Any binder of this site on the M-phase inducer phosphatase from Lophotrochozoa has to cope with a lot of positive charge. Lysines and arginines crowd its helices, mixed with a few acidic and aromatic side chains, and burying such a surface means replacing the water around those charges. The binder here was an antibody Fv. Nothing was measured at the bench: every structure was modelled, and every effect was judged from the predicted interface.

The target sequence was: EQTNLIADFSKPYCLPLIERGKHSDLKAITHQTLVDVLRGGYSEVVGRYTIVDCRYPYEYEGGHIKGAINLYTKQAVINELMYNSNEYLSRERNKRSIIIFHCEFSSERGPKMNRYLRNRDREANGDNYPQLVYPEIYLLEHGYKEFFQHHRCHCTPASYVPMLDERY

The starting Fv was: VH: QVQLVQSGPEVKKPGTSMKISCKASGFTFADLFIQWVRQARGQRLEWIGWINANDGKTNYAQKFQERVTITRDMSTSTAYMELSSLRSEDTAVYYCAANFSESTFLPYWGQGTLVTVSS VL: DIQMTQSPSSLSASVGDRVTITCRASQSTFADLNWYQQKPGRAPKLLIYADDTLKSGVPSRFSGSGSGTDFTLTISSLQPEDFATYYCQQDYDGRITFGQGTKLEIK

The two are predicted to dock like this:
Amino acid sequence: EQTNLIADFSKPYCLPLIERGKHSDLKAITHQTLVDVLRGGYSEVVGRYTIVDCRYPYEYEGGHIKGAINLYTKQAVINELMYNSNEYLSRERNKRSIIIFHCEFSSERGPKMNRYLRNRDREANGDNYPQLVYPEIYLLEHGYKEFFQHHRCHCTPASYVPMLDERY
Amino acid sequence: QVQLVQSGPEVKKPGTSMKISCKASGFTFADLFIQWVRQARGQRLEWIGWINANDGKTNYAQKFQERVTITRDMSTSTAYMELSSLRSEDTAVYYCAANFSESTFLPYWGQGTLVTVSS
Amino acid sequence: DIQMTQSPSSLSASVGDRVTITCRASQSTFADLNWYQQKPGRAPKLLIYADDTLKSGVPSRFSGSGSGTDFTLTISSLQPEDFATYYCQQDYDGRITFGQGTKLEIK
Repeated sequence: EQTNLIADFSKPYCLPLIERGKHSDLKAITHQTLVDVLRGGYSEVVGRYTIVDCRYPYEYEGGHIKGAINLYTKQAVINELMYNSNEYLSRERNKRSIIIFHCEFSSERGPKMNRYLRNRDREANGDNYPQLVYPEIYLLEHGYKEFFQHHRCHCTPASYVPMLDERY
Repeated sequence: QVQLVQSGPEVKKPGTSMKISCKASGFTFADLFIQWVRQARGQRLEWIGWINANDGKTNYAQKFQERVTITRDMSTSTAYMELSSLRSEDTAVYYCAANFSESTFLPYWGQGTLVTVSS
Repeated sequence: DIQMTQSPSSLSASVGDRVTITCRASQSTFADLNWYQQKPGRAPKLLIYADDTLKSGVPSRFSGSGSGTDFTLTISSLQPEDFATYYCQQDYDGRITFGQGTKLEIK
């Protein structure tokens, strides 16, 4: 029957997945699950997690999830996560390295980058299919807006600047 | 290495059904979406639908929703497309194509299957 | 569904020419735009994905550009093997749409 294995087929996803997320091809998590990750609730299994904020710099500077990095172009994603991958992989042999993408609502920009990283990873590892540098990638459902509304204490600054803010 | 091989040409009468197979090799079949695309002589590519081999979920173009059924067999790594109530305008080359999960592009294509609908 | 309109529908060009083919989506969706080459009797071949990323093994004379609703495929110096029909494609919300094609013929 159906299995919920990460993309190299080695093991199940370690974070609880939203059963019917907006993007059926992507694996999405809730804001509560992400907070559990931030608080170390998965530290026995996850050795490295990276939150990628795909919003424009002014949105990111106006408030973002603590510890998130801002990668808003396809080239930046590849330069950092593929060409500089050692910075984002667990140093503990038996623990996972996970990537969590989001944007403002996680409806467009975040899903696009999520797919792009996976596609470039597949192409780079074509001779070694199904191996991947990042077999376990998640999308934060509903993006930074929803996360900020529920978890201001995990944001820095604790505020929110929308993409369509007239000041920018 | 990585291949999609389709069943052979068919000649069908109007009002009947046809079913084409598409066998994948060189992949973990559960990793694939299998797409179906047709092309009448001299015409554009027309998307019919896909199946997610992992869970068997399908998505069909509205034009074909009432007549198409896409299925798969995990044990043989084969997808099938059945089109019912055939008409002469269904005469076309039918392609299967495959993409990995989360891909929005189609890097792997079968050789095509000519289906001719005539009385 | 998104409609994809290519321009021109056909063109004639000489070996060595710079060729530009455009694709317009009926609305902006942030969906990736992909380009394919198809020769008679053959399945389409992927050239460019994600608007501007060259598929591995495709010659560097091919390039893609654009965003939003307007996208362009460019062949910087046309070669004999480039005479074919070219298609743009998007996948929006799990639904795939192709442009009507642009036939490139030798002059």

Numbering runs sequentially along each chain. H: and L: mark heavy and light chain residues, and residues without a prefix belong to the target. Each step made one mutation in the template, meaning the best design up to that point, and was compared with it.

The first step was H:Ser103→Gln in CDR-H3, where the serine hydrogen-bonded to Asn119 on a target helix. Computed binding went down sharply. The variant had no reliable docked position, so its contacts could not be read. Glutamine can also form hydrogen bonds, but it probably reached too far for a gap that suited a short hydroxyl.

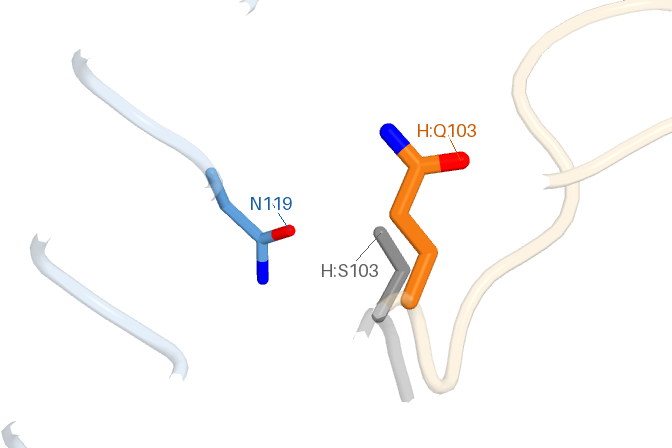
H:Ser103→Gln is shown beside Asn119, with the old side chain in gray, the new one in orange and the target in blue, as in all the close-ups. These views use one predicted model apiece and draw its polar contacts as dashes; the text counts only contacts that most of the models share.

H:Phe100→Gly, in the same loop, removed a ring that lay against Arg122 and Tyr129. There was a large drop in computed binding, and the model could no longer place the Fv with confidence. An aromatic ring is a good partner for both an arginine and a tyrosine, whereas glycine would leave a hollow and might also loosen the loop.

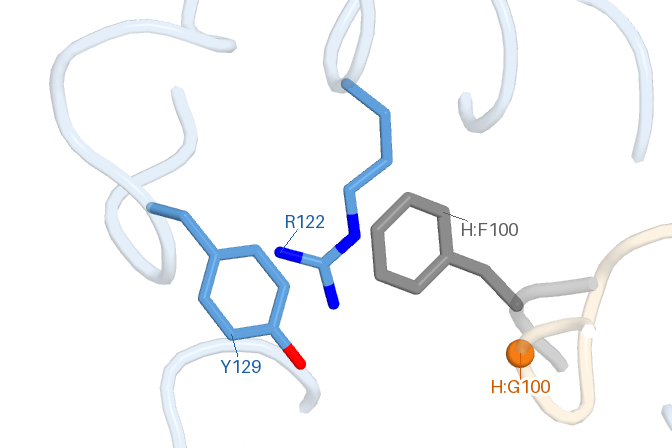
H:Phe100→Gly is shown with Arg122 and Tyr129.

In CDR-L1, L:Phe30→Asp replaced a residue that rested on Glu108 and hydrogen-bonded to Lys112 through its backbone. Computed binding fell a long way, and no convincing complex emerged. Although the site as a whole is basic, this neighbor is acidic, so the mutation likely traded useful packing for repulsion.

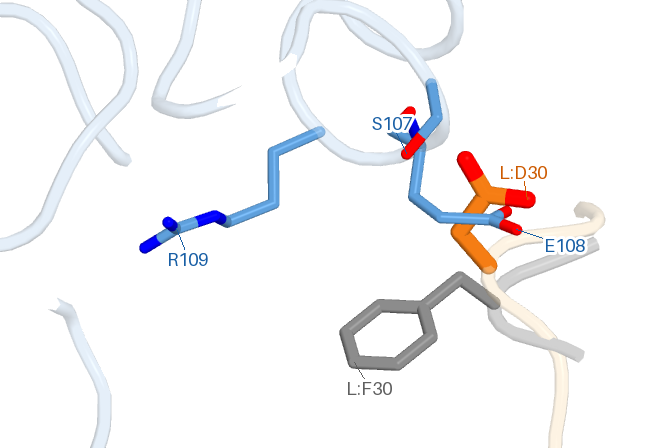
L:Phe30→Asp, laid onto the earlier design's pose, is shown with Ser107, Glu108 and Arg109.

Nearby, L:Asp32→Glu lengthened the side chain that formed a salt bridge with Lys112. This sent computed binding far down and left the docking uncertain. Since the charge was unchanged, the inference is that the position depends on exactly where the carboxylate sits.

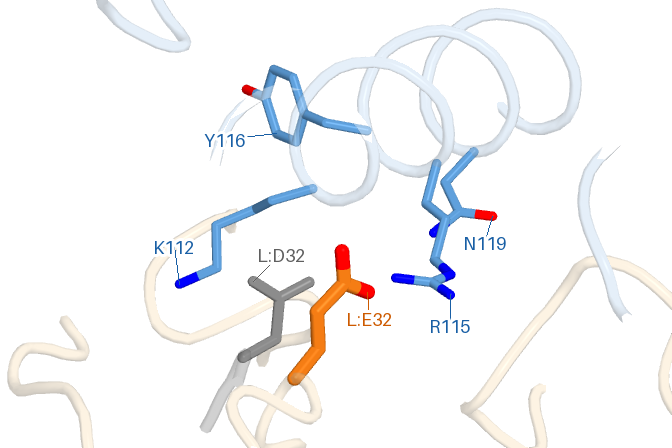
L:Asp32→Glu is shown with Lys112, Arg115, Tyr116 and Asn119.

Next came H:Thr28→Ile in CDR-H1, where the threonine touched Phe9 and Tyr129 and made a backbone hydrogen bond to Tyr129. Computed binding went up, and the variant became the template. Isoleucine kept those contacts and also reached Pro130. These loop residues form a largely nonpolar patch, which plausibly preferred a larger hydrocarbon side chain to one bearing a hydroxyl.

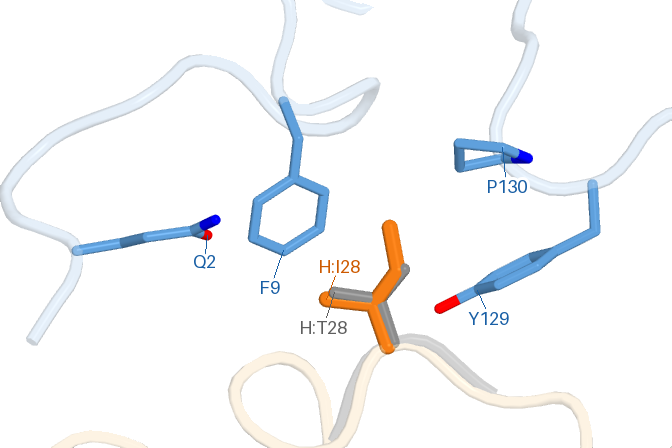
H:Thr28→Ile is shown with Gln2, Phe9, Tyr129 and Pro130.

L:Ala50→Val added bulk in CDR-L2, where the alanine sat against Tyr116 and its backbone hydrogen-bonded to Lys74. The result was a steep fall in computed binding, without a trustworthy pose. With the main chain so close to the target, there was probably no room for a branched side chain.

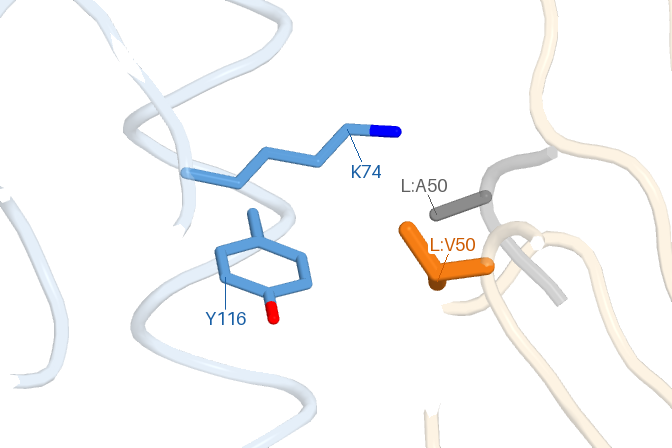
L:Ala50→Val is shown with Lys74 and Tyr116.

H:Gly26→Asn put a side chain on a CDR-H1 residue that only grazed Tyr129. Computed binding held about level, and the template kept its glycine. The asparagine was just as distant a neighbor, as might be expected at the rim of an interface.

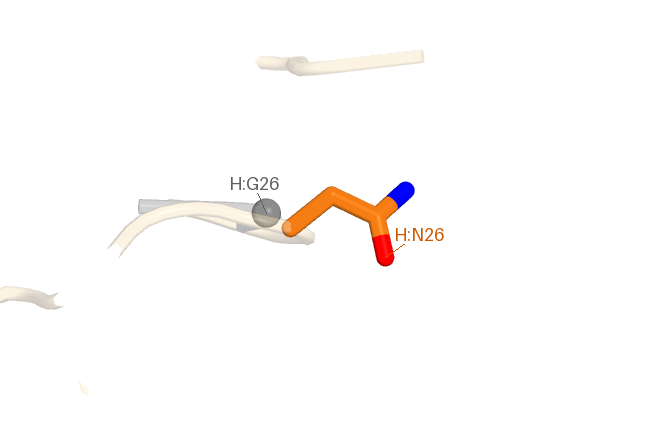
H:Gly26→Asn is shown alone, with no target residue close enough to draw.

L:Tyr49→Arg changed a framework residue that packed against Tyr116 and hydrogen-bonded to Glu123. Down went computed binding, and the tyrosine stayed. The arginine made a salt bridge with Glu123, but it lost Tyr116 and lay against the like charge of Arg120. Elsewhere, H:Asn54 gained a hydrogen bond to the Thr3 backbone, L:Phe30 met Arg109, and L:Asp51 paired with Lys74. Repulsion and the lost ring contact apparently outweighed all these gains.

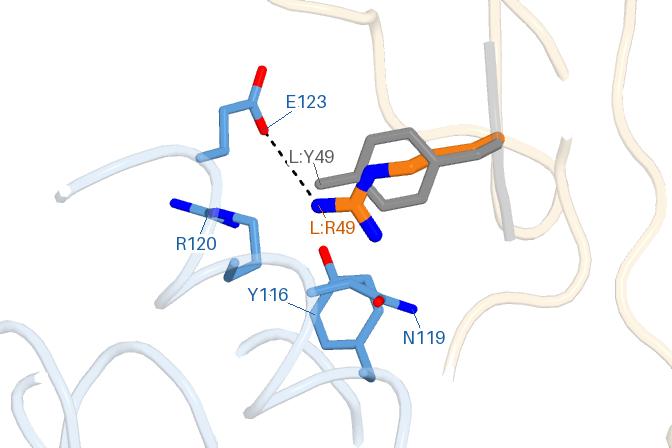
L:Tyr49→Arg is shown with Tyr116, Asn119, Arg120 and Glu123.

Back in CDR-H3, H:Ser101→Pro altered a residue that just brushed Asp25. Computed binding rose, and the proline was carried forward. Its contact with Asp25 was equally faint, so the contacts do not explain the gain. Proline restricts the backbone and may have steadied the loop between H:Phe100 and H:Glu102, both of which engaged the target.

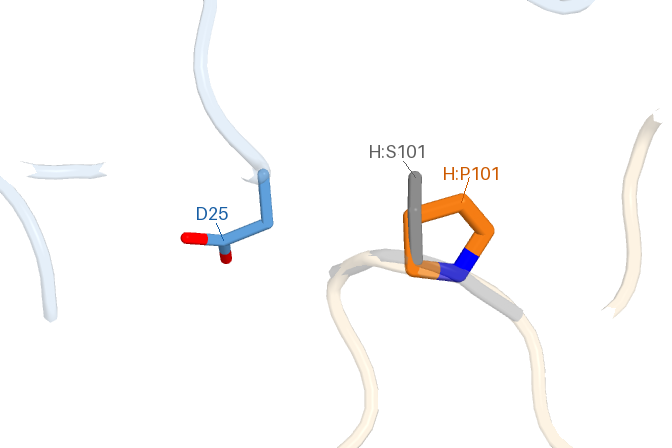
H:Ser101→Pro is shown with Asp25.

H:Asn99→Lys changed a residue of that loop with no persistent target contact. Computed binding went up, and the lysine joined H:Ile28 and H:Pro101 in the template. It made no lasting contact either, and a basic site offers no obvious reason to favor more positive charge. An effect on the loop's shape is possible, but remains a guess.

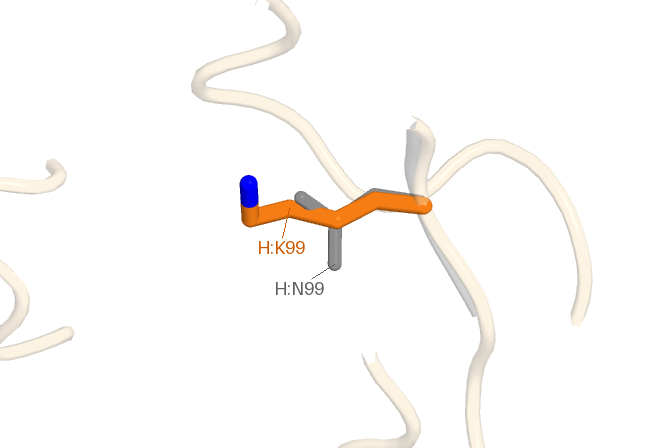
H:Asn99→Lys is shown alone, as no target residue lies near enough to draw.

L:Ser56→Thr added a methyl group in CDR-L2, where the serine touched Glu123 and hydrogen-bonded to it through the backbone. Computed binding scarcely moved, so the template was unchanged. Threonine preserved both interactions and added a side-chain hydrogen bond to Glu123, which may have done little more than replace one to water.

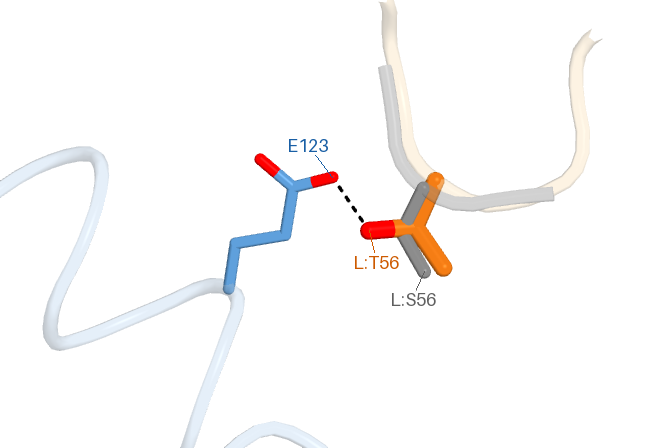
L:Ser56→Thr is shown with Glu123.

L:Asp32→Ala took away the carboxylate that paired with Lys112. Computed binding dropped heavily, and the model found no dependable arrangement for the complex. Taken with the glutamate result, this suggested that the position needed both the charge and the short reach of aspartate.

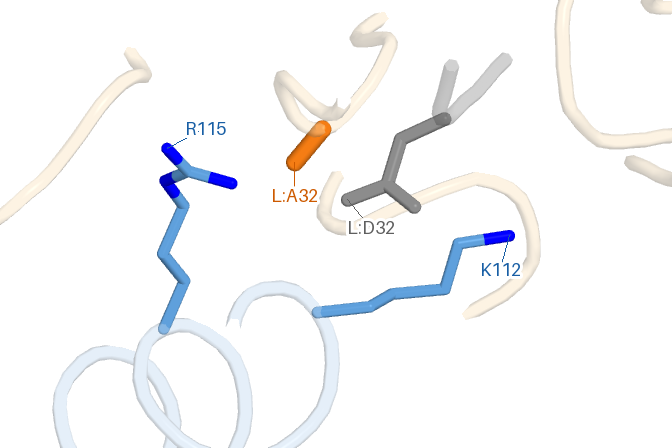
L:Asp32→Ala is shown with Lys112 and Arg115.

In CDR-H1, H:Asp31→Tyr replaced a residue that lay against Phe9, formed a salt bridge with Arg122 and hydrogen-bonded to Tyr129. Computed binding went down by a wide margin. The tyrosine packed against Phe9 and Pro130 but made neither polar interaction, and H:Glu102 lost its contact with Arg115. Extra nonpolar contact seemed a poor exchange for Arg122's charge partner.

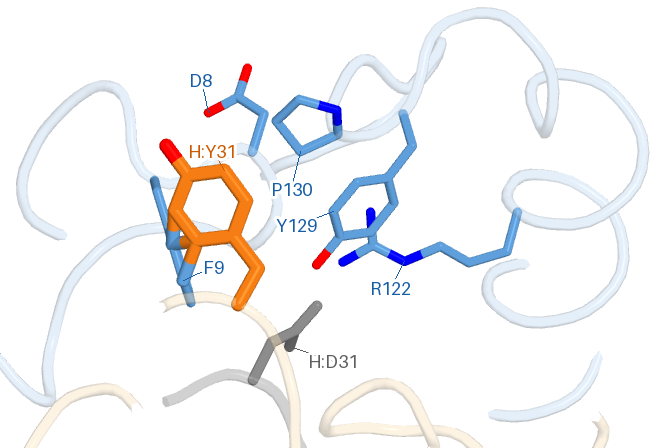
H:Asp31→Tyr is shown with Asp8, Phe9, Arg122, Tyr129 and Pro130.

L:Ser56→Asn returned to the serine whose backbone bonded to Glu123. The step left computed binding essentially where it was, and serine was retained. Asparagine kept the same bond and packing. The similar results for serine, threonine and asparagine fit a contact that relies mainly on the backbone.

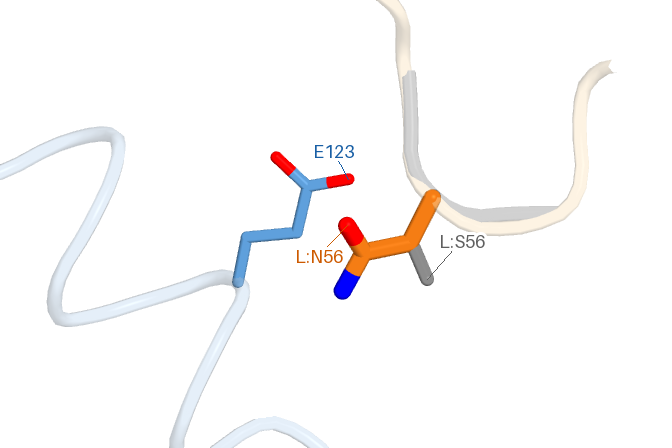
L:Ser56→Asn is shown with Glu123.

H:Ile28→Thr put the original residue back in place of the isoleucine that touched Phe9, Tyr129 and Pro130, now with H:Lys99 and H:Pro101 present. Computed binding fell markedly, and isoleucine stayed. Threonine retained Phe9 and the backbone hydrogen bond to Tyr129, but no longer packed against Tyr129 or Pro130. Nonpolar packing here thus appeared to matter with either version of CDR-H3.

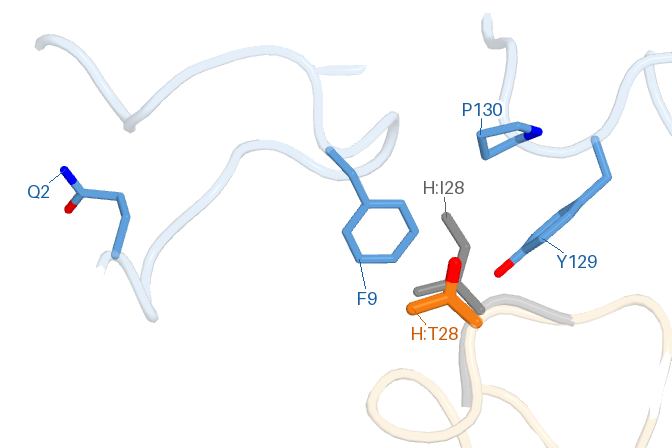
H:Ile28→Thr is shown with Gln2, Phe9, Tyr129 and Pro130.

The best design carried H:Thr28→Ile, H:Ser101→Pro and H:Asn99→Lys, with the light chain unchanged. Its computed binding was far above that of the starting Fv, and its interface was predicted with confidence.

Its sequence was: VH: QVQLVQSGPEVKKPGTSMKISCKASGFIFADLFIQWVRQARGQRLEWIGWINANDGKTNYAQKFQERVTITRDMSTSTAYMELSSLRSEDTAVYYCAAKFPESTFLPYWGQGTLVTVSS VL: DIQMTQSPSSLSASVGDRVTITCRASQSTFADLNWYQQKPGRAPKLLIYADDTLKSGVPSRFSGSGSGTDFTLTISSLQPEDFATYYCQQDYDGRITFGQGTKLEIK

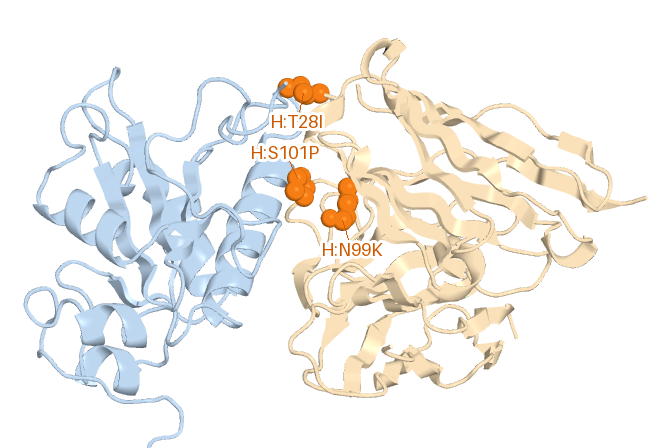
The whole final complex is shown with the target in pale blue, the binder in pale orange and the side chains that differ from the start as orange spheres.

For this target, the predictions favored well-placed acids opposite the basic residues, above all L:Asp32 at Lys112 and H:Asp31 at Arg122. H:Glu102 with Arg118, L:Asp51 with Lys112, L:Asp52 with Lys74 and L:Lys55 with Glu123 also formed salt bridges in the final model, though none of these binder residues was varied. Among the charges, the predictions favored rings: H:Phe100 on Arg122 and Tyr129, L:Phe30 on Glu108, and L:Tyr49 on Tyr116. The patch of Phe9, Tyr129 and Pro130 suited a nonpolar side chain such as H:Ile28, while the small H:Ser103 and L:Ala50 suited the spaces beside Asn119 and Tyr116. H:Pro101 and H:Lys99 were favored for reasons the contacts did not reveal, and H:Gly26 and L:Ser56 tolerated the changes tried. The predictions argued against adding bulk at close contacts, removing or lengthening a paired aspartate, and placing a like charge beside Glu108 or Arg120.